Mutations in a minibinder against the transcriptional regulator YhjC

The target was the transcriptional regulator YhjC from Gammaproteobacteria.

Target sequence: MLEKTINNAICALLFRCEQQSVKEMDKIHAMQLFIKVAELESFSRAADFFALPKGSVSRQIQALEHQLGTQLLQRTTRRVKLTPEGMTYYQRAKRCVE

Starting binder sequence: DEMINYVLREVRKPVRDQIKNVRDTIDEFPGQLSPEQILLLIKIALKKLKEKIKISIAIAIVHFEVIKQKREREELLHHHQ

Co-folded model of the target and the binder:
């Protein structure tokens, strides 16, 4: 009975920890999406690589840019181009996810 | 100095959340856990927290570099005017 109680409490704790680990994985995933967009110079090709909708890739990168308070990709051209901040993020994020 | 303060502010989030996880778990078993069992839960939570902090630090360092670069570029443009 007491051993069941502690085991149930451990399971409850681990479940809560797992739910929060999903949030941290979302941040790493956004880094990986940005890196792939930058390397392929295409939202469509990056979306195909991850088997994701193109809109999902765009939204996740926009959320990342919002967190940083700056744009990482130029929005004024049809080609994908990095801003100066985007180049810095690319170089640093690659080392982070390597 | 500035980077360290930024990273510590970002690390506060996973710490706060883990404290809440432990408290919420204990509250699910009122009067059912000995002090020894509560310390076991805390030990498990600290192990999980270590990994969350490593990730948070790595991300925070990358984010700080970009935020600093943007700030310096904006200051340069303002000074030029």
């Amino acid at each position: 009975m007491l051993e069941k109680t502690i085991n149930n409490a451990i399971c409850a704790l681990l479940f809560r920890c797992e739910q929060q680990s999903v949030k941290e994985m979302d941040k790493i995933h956004a880094m990986q999406l940005f890196i792939k967009v930058a390397e392929l110079e295409s939202f469509s090709r990056a979306a195909d690589f991850f088997a994701l909708p193109k809109g999902s890739v765009s939204r996740q990168i926009q959320a990342l840019e919002h967190q940083l308070g700056t744009q990482l990709l130029q929005r004024t051209t049809r080609r994908v181009k990095l801003t100066p901040e985007g180049m810095t993020y690319y170089q640093r994020a690659k080392r982070c996810v390597e | 100095d500035e980077m360290i303060n930024y990273v510590l502010r970002e690390v506060r989030k996973p710490v706060r959340d883990q404290i809440k996880n432990v408290r919420d778990t204990i509250d699910e078993f009122p009067g059912q856990l000995s002090p020894e069992q509560i310390l076991l839960l805390i030990k498990i939570a600290l192990k999980k927290l270590k990994e969350k902090i490593k990730i948070s630090i790595a991300i925070a360092i990358v984010h700080f570099e970009v935020i600093k670069q943007k700030r310096e570029r904006e200051e340069l443009l303002h000074h030029h005017q």

All structures and outcomes described here were predicted by computation, and none was measured.

1. The L41P+K70R variant was predicted to bind far more weakly than its parent, the starting design. Leu41, in the binder's second helix, had rested against target Ile6, Ala9, Ile10 and Leu13, whereas proline reached only Ile10, and neighbouring binder Leu40 lost target Ile6. Binder Arg70 moved a hydrogen bond from the backbone of target Gly69 to that of Leu68 and gave up Glu85. Proline, which removes nonpolar surface and disrupts helices, was the likelier cause.

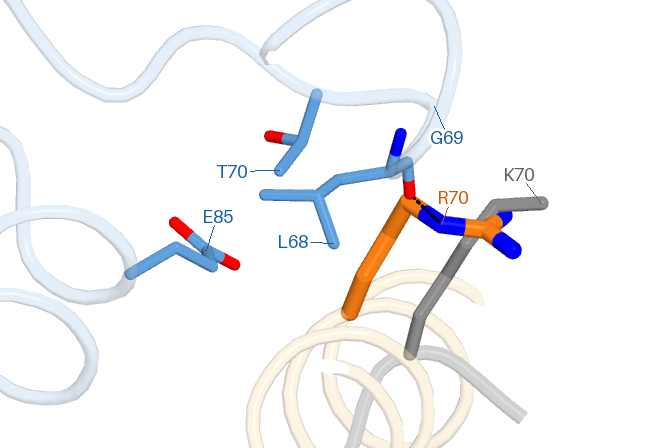
K70R, with the old side chain in gray, the new one in orange, and target Leu68, Gly69, Thr70 and Glu85 in blue. The close-ups each come from a single predicted structure, whose polar contacts are dashed; the text follows the consensus of the predictions, so the two can differ.

2. When the binder took on Q69N+K70L, the computed result was a loss of binding. Binder Gln69 had hydrogen-bonded to target Thr88 and the Pro84 backbone, but the shorter asparagine only grazed Thr88, suggesting that reach mattered. Binder Leu70 lay against target Thr70 and Glu85 without the lysine's hydrogen bond to Gly69.

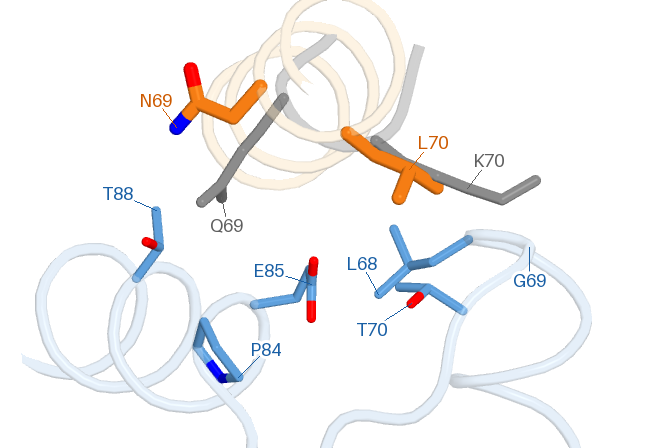
K70L and Q69N with target Gly69, Thr70, Pro84, Glu85 and Thr88.

3. In the model, T25W+V66E+I67P rendered the binder far less sticky toward the target. No reliable pose emerged, so contacts could not explain the loss. In the parent, binder Thr25 met target Ala9, Leu13 and Arg16, while binder Val66 met target Glu85, Thr88 and Tyr89. A bulky tryptophan, a negative charge beside Glu85 and a proline within the second helix were all plausible liabilities.

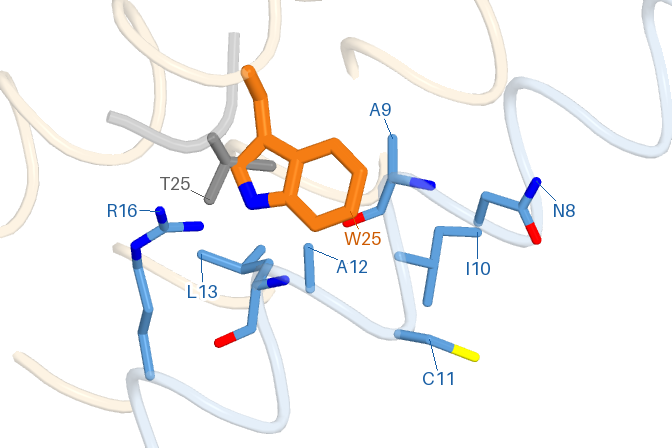
T25W laid onto the parent's pose, with target residues including Ala9, Leu13 and Arg16.

4. The predicted verdict on P14V+Q32L+K52M was improved binding. Binder Met52 traded the lysine's hydrogen bond to target Gln20 for packing against Cys17 and Gln20. In the binder's first helix, Val14 made a backbone hydrogen bond to target Gln20, where proline had made no lasting contact. Binder Leu32, like the glutamine before it, only brushed target Thr5. Added packing and removal of a helical proline may both have helped, and this design became the parent.

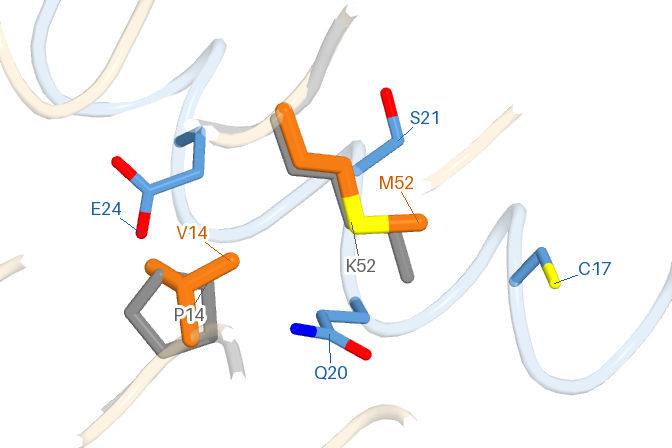
K52M and P14V with target Cys17, Gln20, Ser21 and Glu24.

5. Introducing D24W+Q69R+K70N was predicted to weaken binding. Binder Trp24 lay against target Arg16, as aspartate had. Binder Arg69 kept the hydrogen bond to target Thr88 but lost Glu85, while binder Asn70 gained hydrogen bonds to target Thr70 and the Gly69 backbone. These mixed changes did not clearly account for the decline.

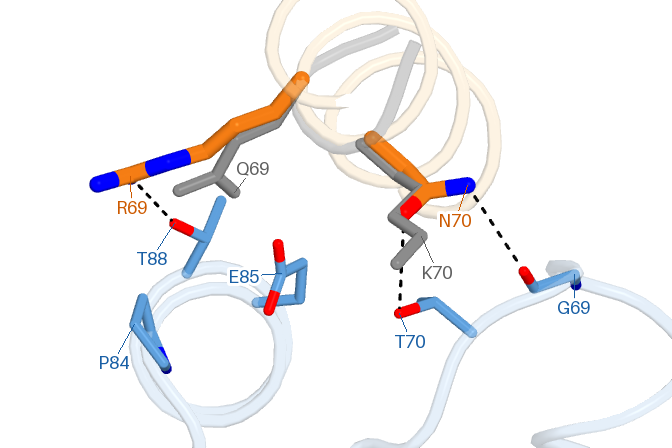
K70N and Q69R with target Gly69, Thr70, Glu85 and Thr88.

6. Relative to the parent, V14R+L41F lowered predicted affinity. Binder Arg14 lost the backbone hydrogen bond to target Gln20 and formed a salt bridge with Glu24, close to the like charge of Lys27. Binder Phe41 touched the same target residues as leucine, but binder Leu40 lost target Ile6. Charge repulsion or crowding by the ring may have outweighed the new salt bridge.

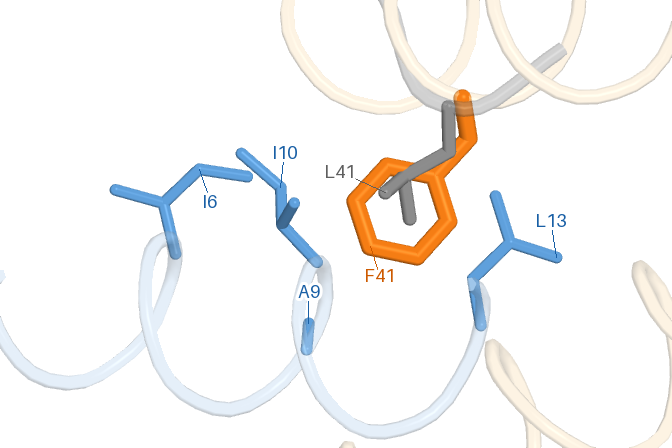
L41F with target Ile6, Ala9, Ile10 and Leu13.

7. The K48A+I55A+Q69G variant was modelled as a weaker binder than the parent. Binder Ala48 still reached target Cys17, but binder Ala55 lost target Ile28, and glycine at binder position 69 lost target Glu85 and Thr88. Trimming these side chains probably sacrificed useful packing and hydrogen bonding, and glycine may also have loosened the helix.

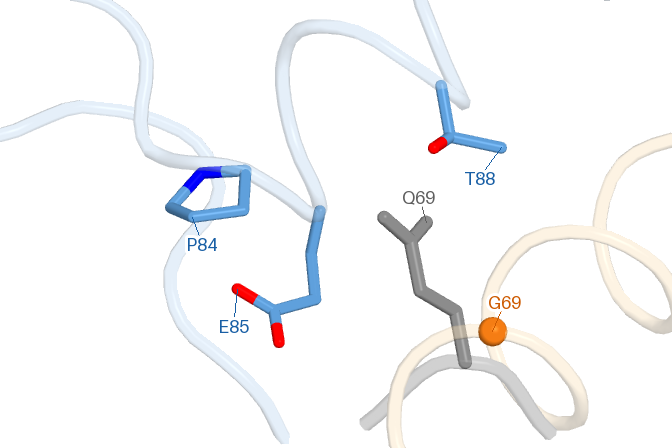
Q69G with target Pro84, Glu85 and Thr88.

8. Giving the binder V62I+I67K+Q69L resulted in a computed loss of binding. Binder Ile62 added target Cys96 to the valine's contacts with Met31, Tyr89, Arg92 and Ala93, and binder Lys67 gained a hydrogen bond to the target Gln67 backbone. However, binder Leu69 could not hydrogen-bond to target Thr88, and binder His63 lost target Tyr89. The losses apparently mattered more than the gains.

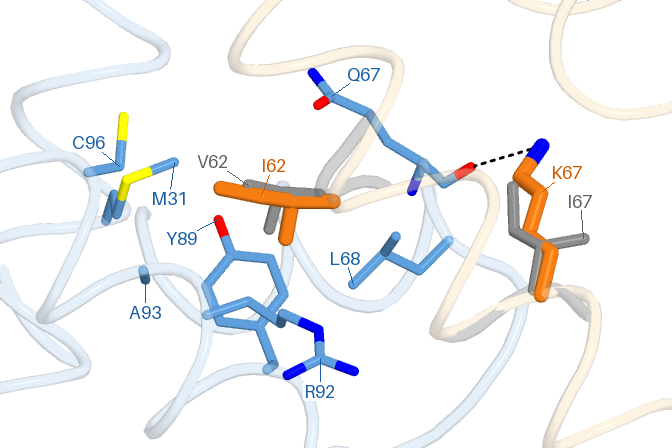
V62I and I67K with target Met31, Gln67, Leu68, Tyr89 and Cys96.

9. Q18K+E28D left the modelled binder about as sticky as before. Binder Lys18 turned glancing contacts into packing against target Cys17 and a hydrogen bond to Gln20, with no evident benefit. Binder Asp28 preserved the salt bridge with target Arg16, suggesting that either acid could serve. The parent was retained.

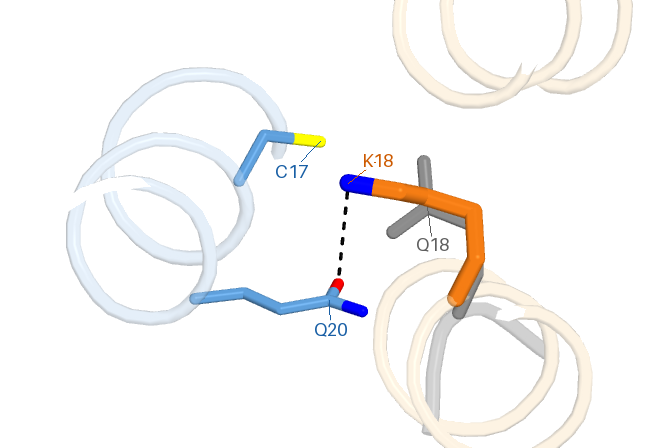
Q18K with target Cys17 and Gln20.

10. The computed verdict on N21H+E65D was reduced binding. Binder His21 kept the asparagine's contact with target Arg16 and its hydrogen bond to Gln20. Binder Asp65 formed a salt bridge with target Arg92, against which glutamate had packed. The contacts offered no clear reason for the result.

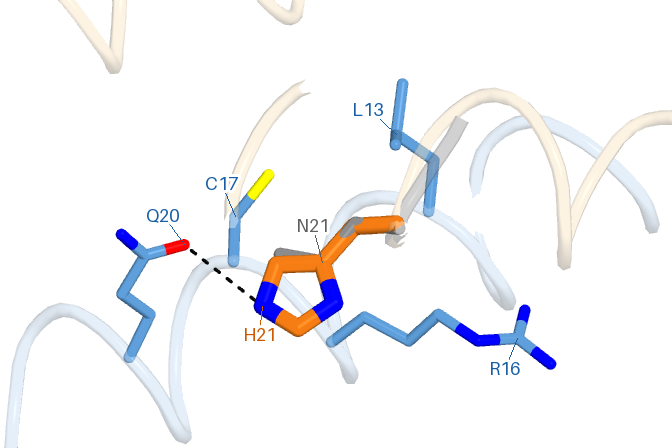
N21H with target Leu13, Arg16, Cys17 and Gln20.

11. With V66Y+R73Y introduced, binding was expected to weaken sharply. Binder Arg73 had formed a salt bridge with target Glu85, whereas tyrosine found no stable partner. Binder Tyr66 gained target Thr70 but lost Thr88, and binder Gln69 switched its hydrogen bond from target Thr88 to Arg92. The missing charge and the larger ring probably disturbed the polar contacts at this end of the interface.

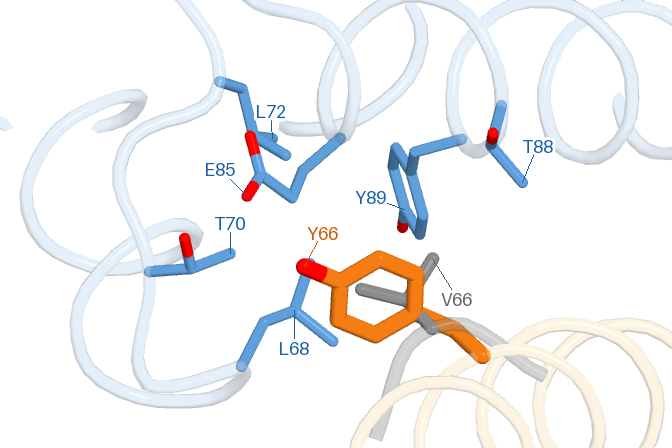
V66Y with target Leu68, Thr70, Glu85, Thr88 and Tyr89.

12. Against the parent, I59F+Q69N greatly lowered predicted affinity. Binder Ile59 had nestled against target Lys27, Ile28 and Met31, and phenylalanine lost Ile28. Binder Asn69 kept a hydrogen bond to target Thr88 but no longer reached Glu85. A poorly fitting ring may have compounded the shorter amide, although the contact changes were modest for so large a drop.

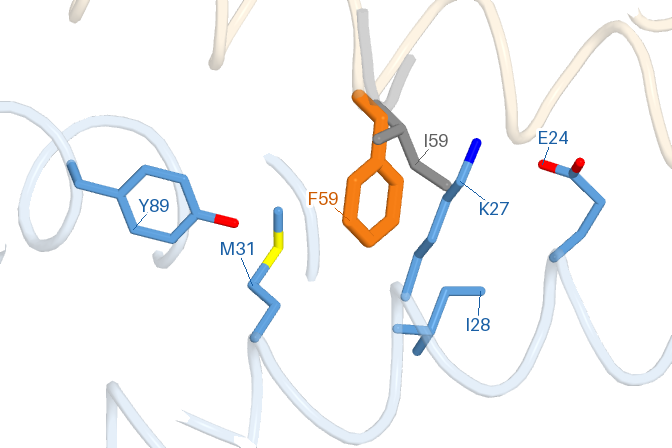
I59F with target Lys27, Ile28 and Met31.

13. The S56R+K70A variant was predicted to be a stronger binder than the parent. Binder Ser56 had scarcely reached target Glu24, whereas arginine formed a salt bridge with it, despite the nearby positive charge of target Lys27. Binder Ala70 kept target Thr70 and added Glu85, so the lysine appeared dispensable. The salt bridge was a plausible source of the gain, though neither mutation was tested alone. This design became the parent.

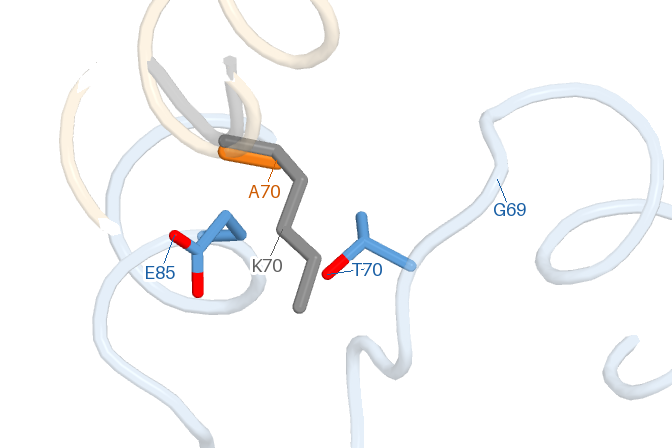
K70A with target Gly69, Thr70 and Glu85.

14. When the binder took on A58F+V62F+E65A, the result was a large predicted loss of binding. Binder Phe58 and Phe62 both lay against target Met31 and Cys96, but binder Ala65 lost the salt bridge that glutamate made with target Arg92 in this parent. Farther away, binder Ile55 lost target Ile28, and binder Val14 lost its hydrogen bond to target Gln20. The rings may have shifted the binder out of place.

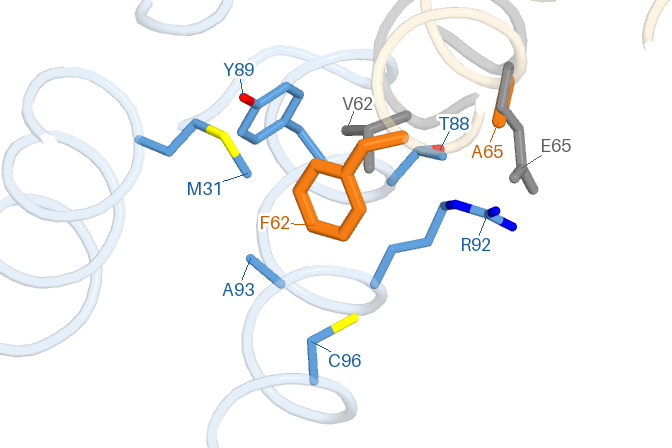
V62F and E65A with target Met31, Tyr89, Arg92 and Cys96.

15. In the model, V14T+T25I+Q69I made the binder much less sticky. Binder Thr14 lost the backbone hydrogen bond to target Gln20. Binder Ile25 packed more broadly than threonine but gave up its hydrogen bond to target Arg16, and binder Ile69 lost those to target Pro84 and Thr88. Added nonpolar contact seemed a poor substitute for these bonds, even with a new salt bridge from binder Asp24 to target Arg16.

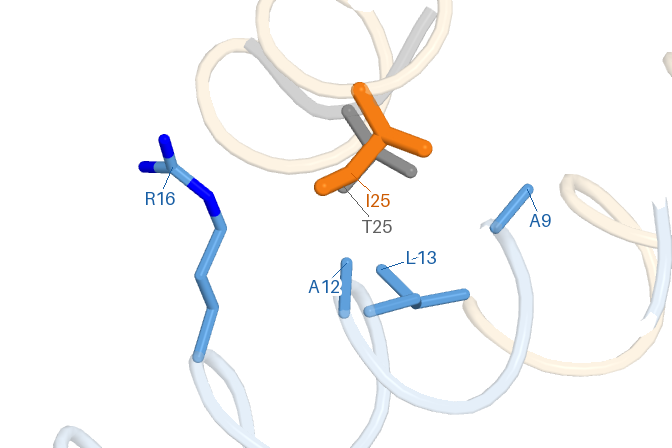
T25I with target Ala9, Ala12, Leu13 and Arg16.

16. The predicted verdict on F29N+V62M was greatly reduced binding. Phe29, in the loop between the binder's helices, had covered target Asn8 and Ala9, whereas asparagine only skimmed Thr5 and Ala9. Binder Thr25, Leu33 and Leu40 also lost contacts with that target helix. Binder Met62 kept the valine's partners, pointing to the loop as the likelier cause without excluding the methionine.

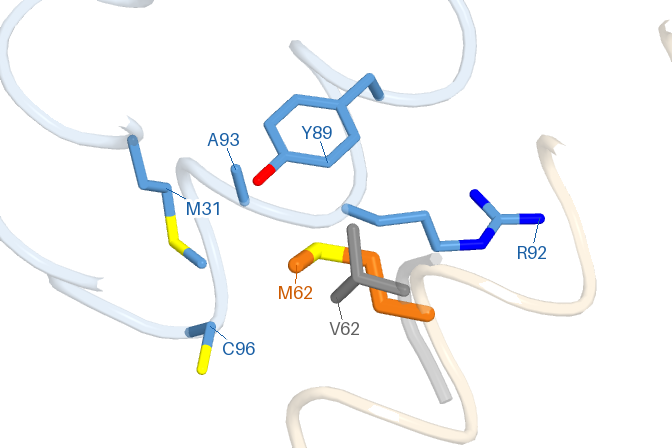
V62M with target Met31, Tyr89, Arg92 and Ala93.

17. Introducing K20Q+E51P+I59V was predicted to improve binding. Binder positions 20 and 51 made no persistent target contact before or after mutation. Binder Val59 kept target Lys27 and Met31 but lost Ile28, while binder Ile55 gained target Met25 and binder Arg56 packed against target Lys27. The smaller side chain, or a proline-induced bend, may have let the second helix settle differently, but the contacts did not establish the cause. These mutations were kept.

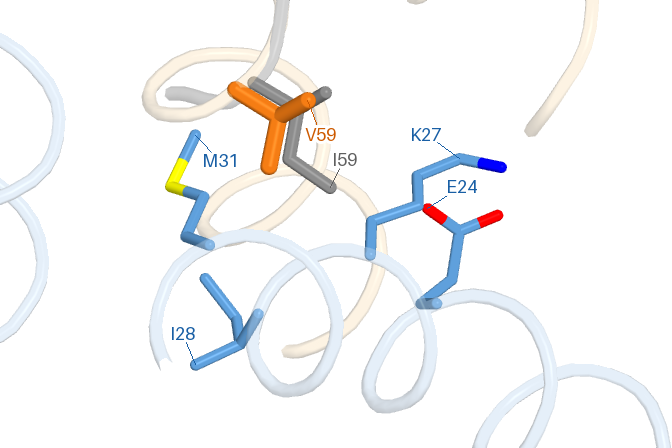
I59V with target Glu24, Lys27, Ile28 and Met31.

Design 17 was the best overall, carrying P14V+K20Q+Q32L+E51P+K52M+S56R+I59V+K70A. It was predicted to bind far better than the starting design, with a confidently modelled interface.

Final binder sequence: DEMINYVLREVRKVVRDQIQNVRDTIDEFPGLLSPEQILLLIKIALKKLKPMIKIRIAVAIVHFEVIKQAREREELLHHHQ

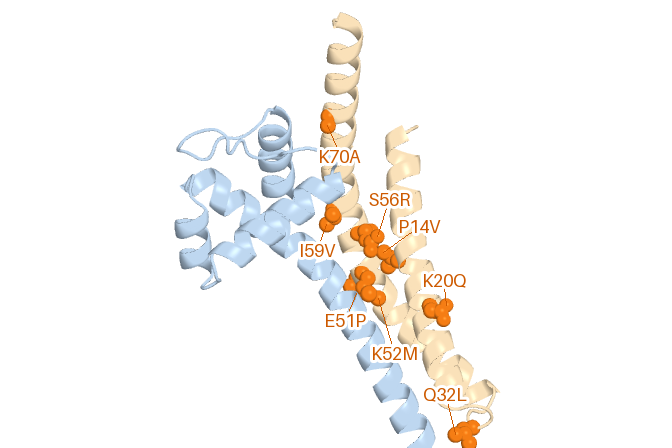
The final complex, with the target in pale blue, the binder in pale orange and side chains that differ from the start as orange spheres.

Because mutations were always made in groups, preferences at single positions remained inferences. Along the target's first helix, the predictions favored nonpolar cover of Ile6, Ala9, Ile10 and Leu13 by binder Phe29, Leu33, Leu40, Leu41 and Ile44. Beside this patch, target Arg16 and Gln20 took polar partners: binder Asn21, Thr25, an acid at position 28 and the Val14 backbone. In the middle of the interface, the favored binder residues were Met52, Ile55 and Val59 for packing, and Arg56 opposite target Glu24. Farther along, compact binder Val62 and Val66 suited the surface around target Tyr89, while binder Glu65, Gln69 and Arg73 paired with target Arg92, Thr88 and Glu85, respectively. Alanine sufficed at binder position 70.

The predictions disfavored designs that enlarged binder positions 25, 59, 62 or 66, replaced Leu41 or Gln69, or removed the Phe29 ring or the Arg73 charge. Proline appeared in much poorer designs at binder positions 41 and 67, but was tolerated at position 51, which did not contact the target. Overall, they favored aliphatic packing with intact hydrogen bonds and salt bridges over added aromatic bulk.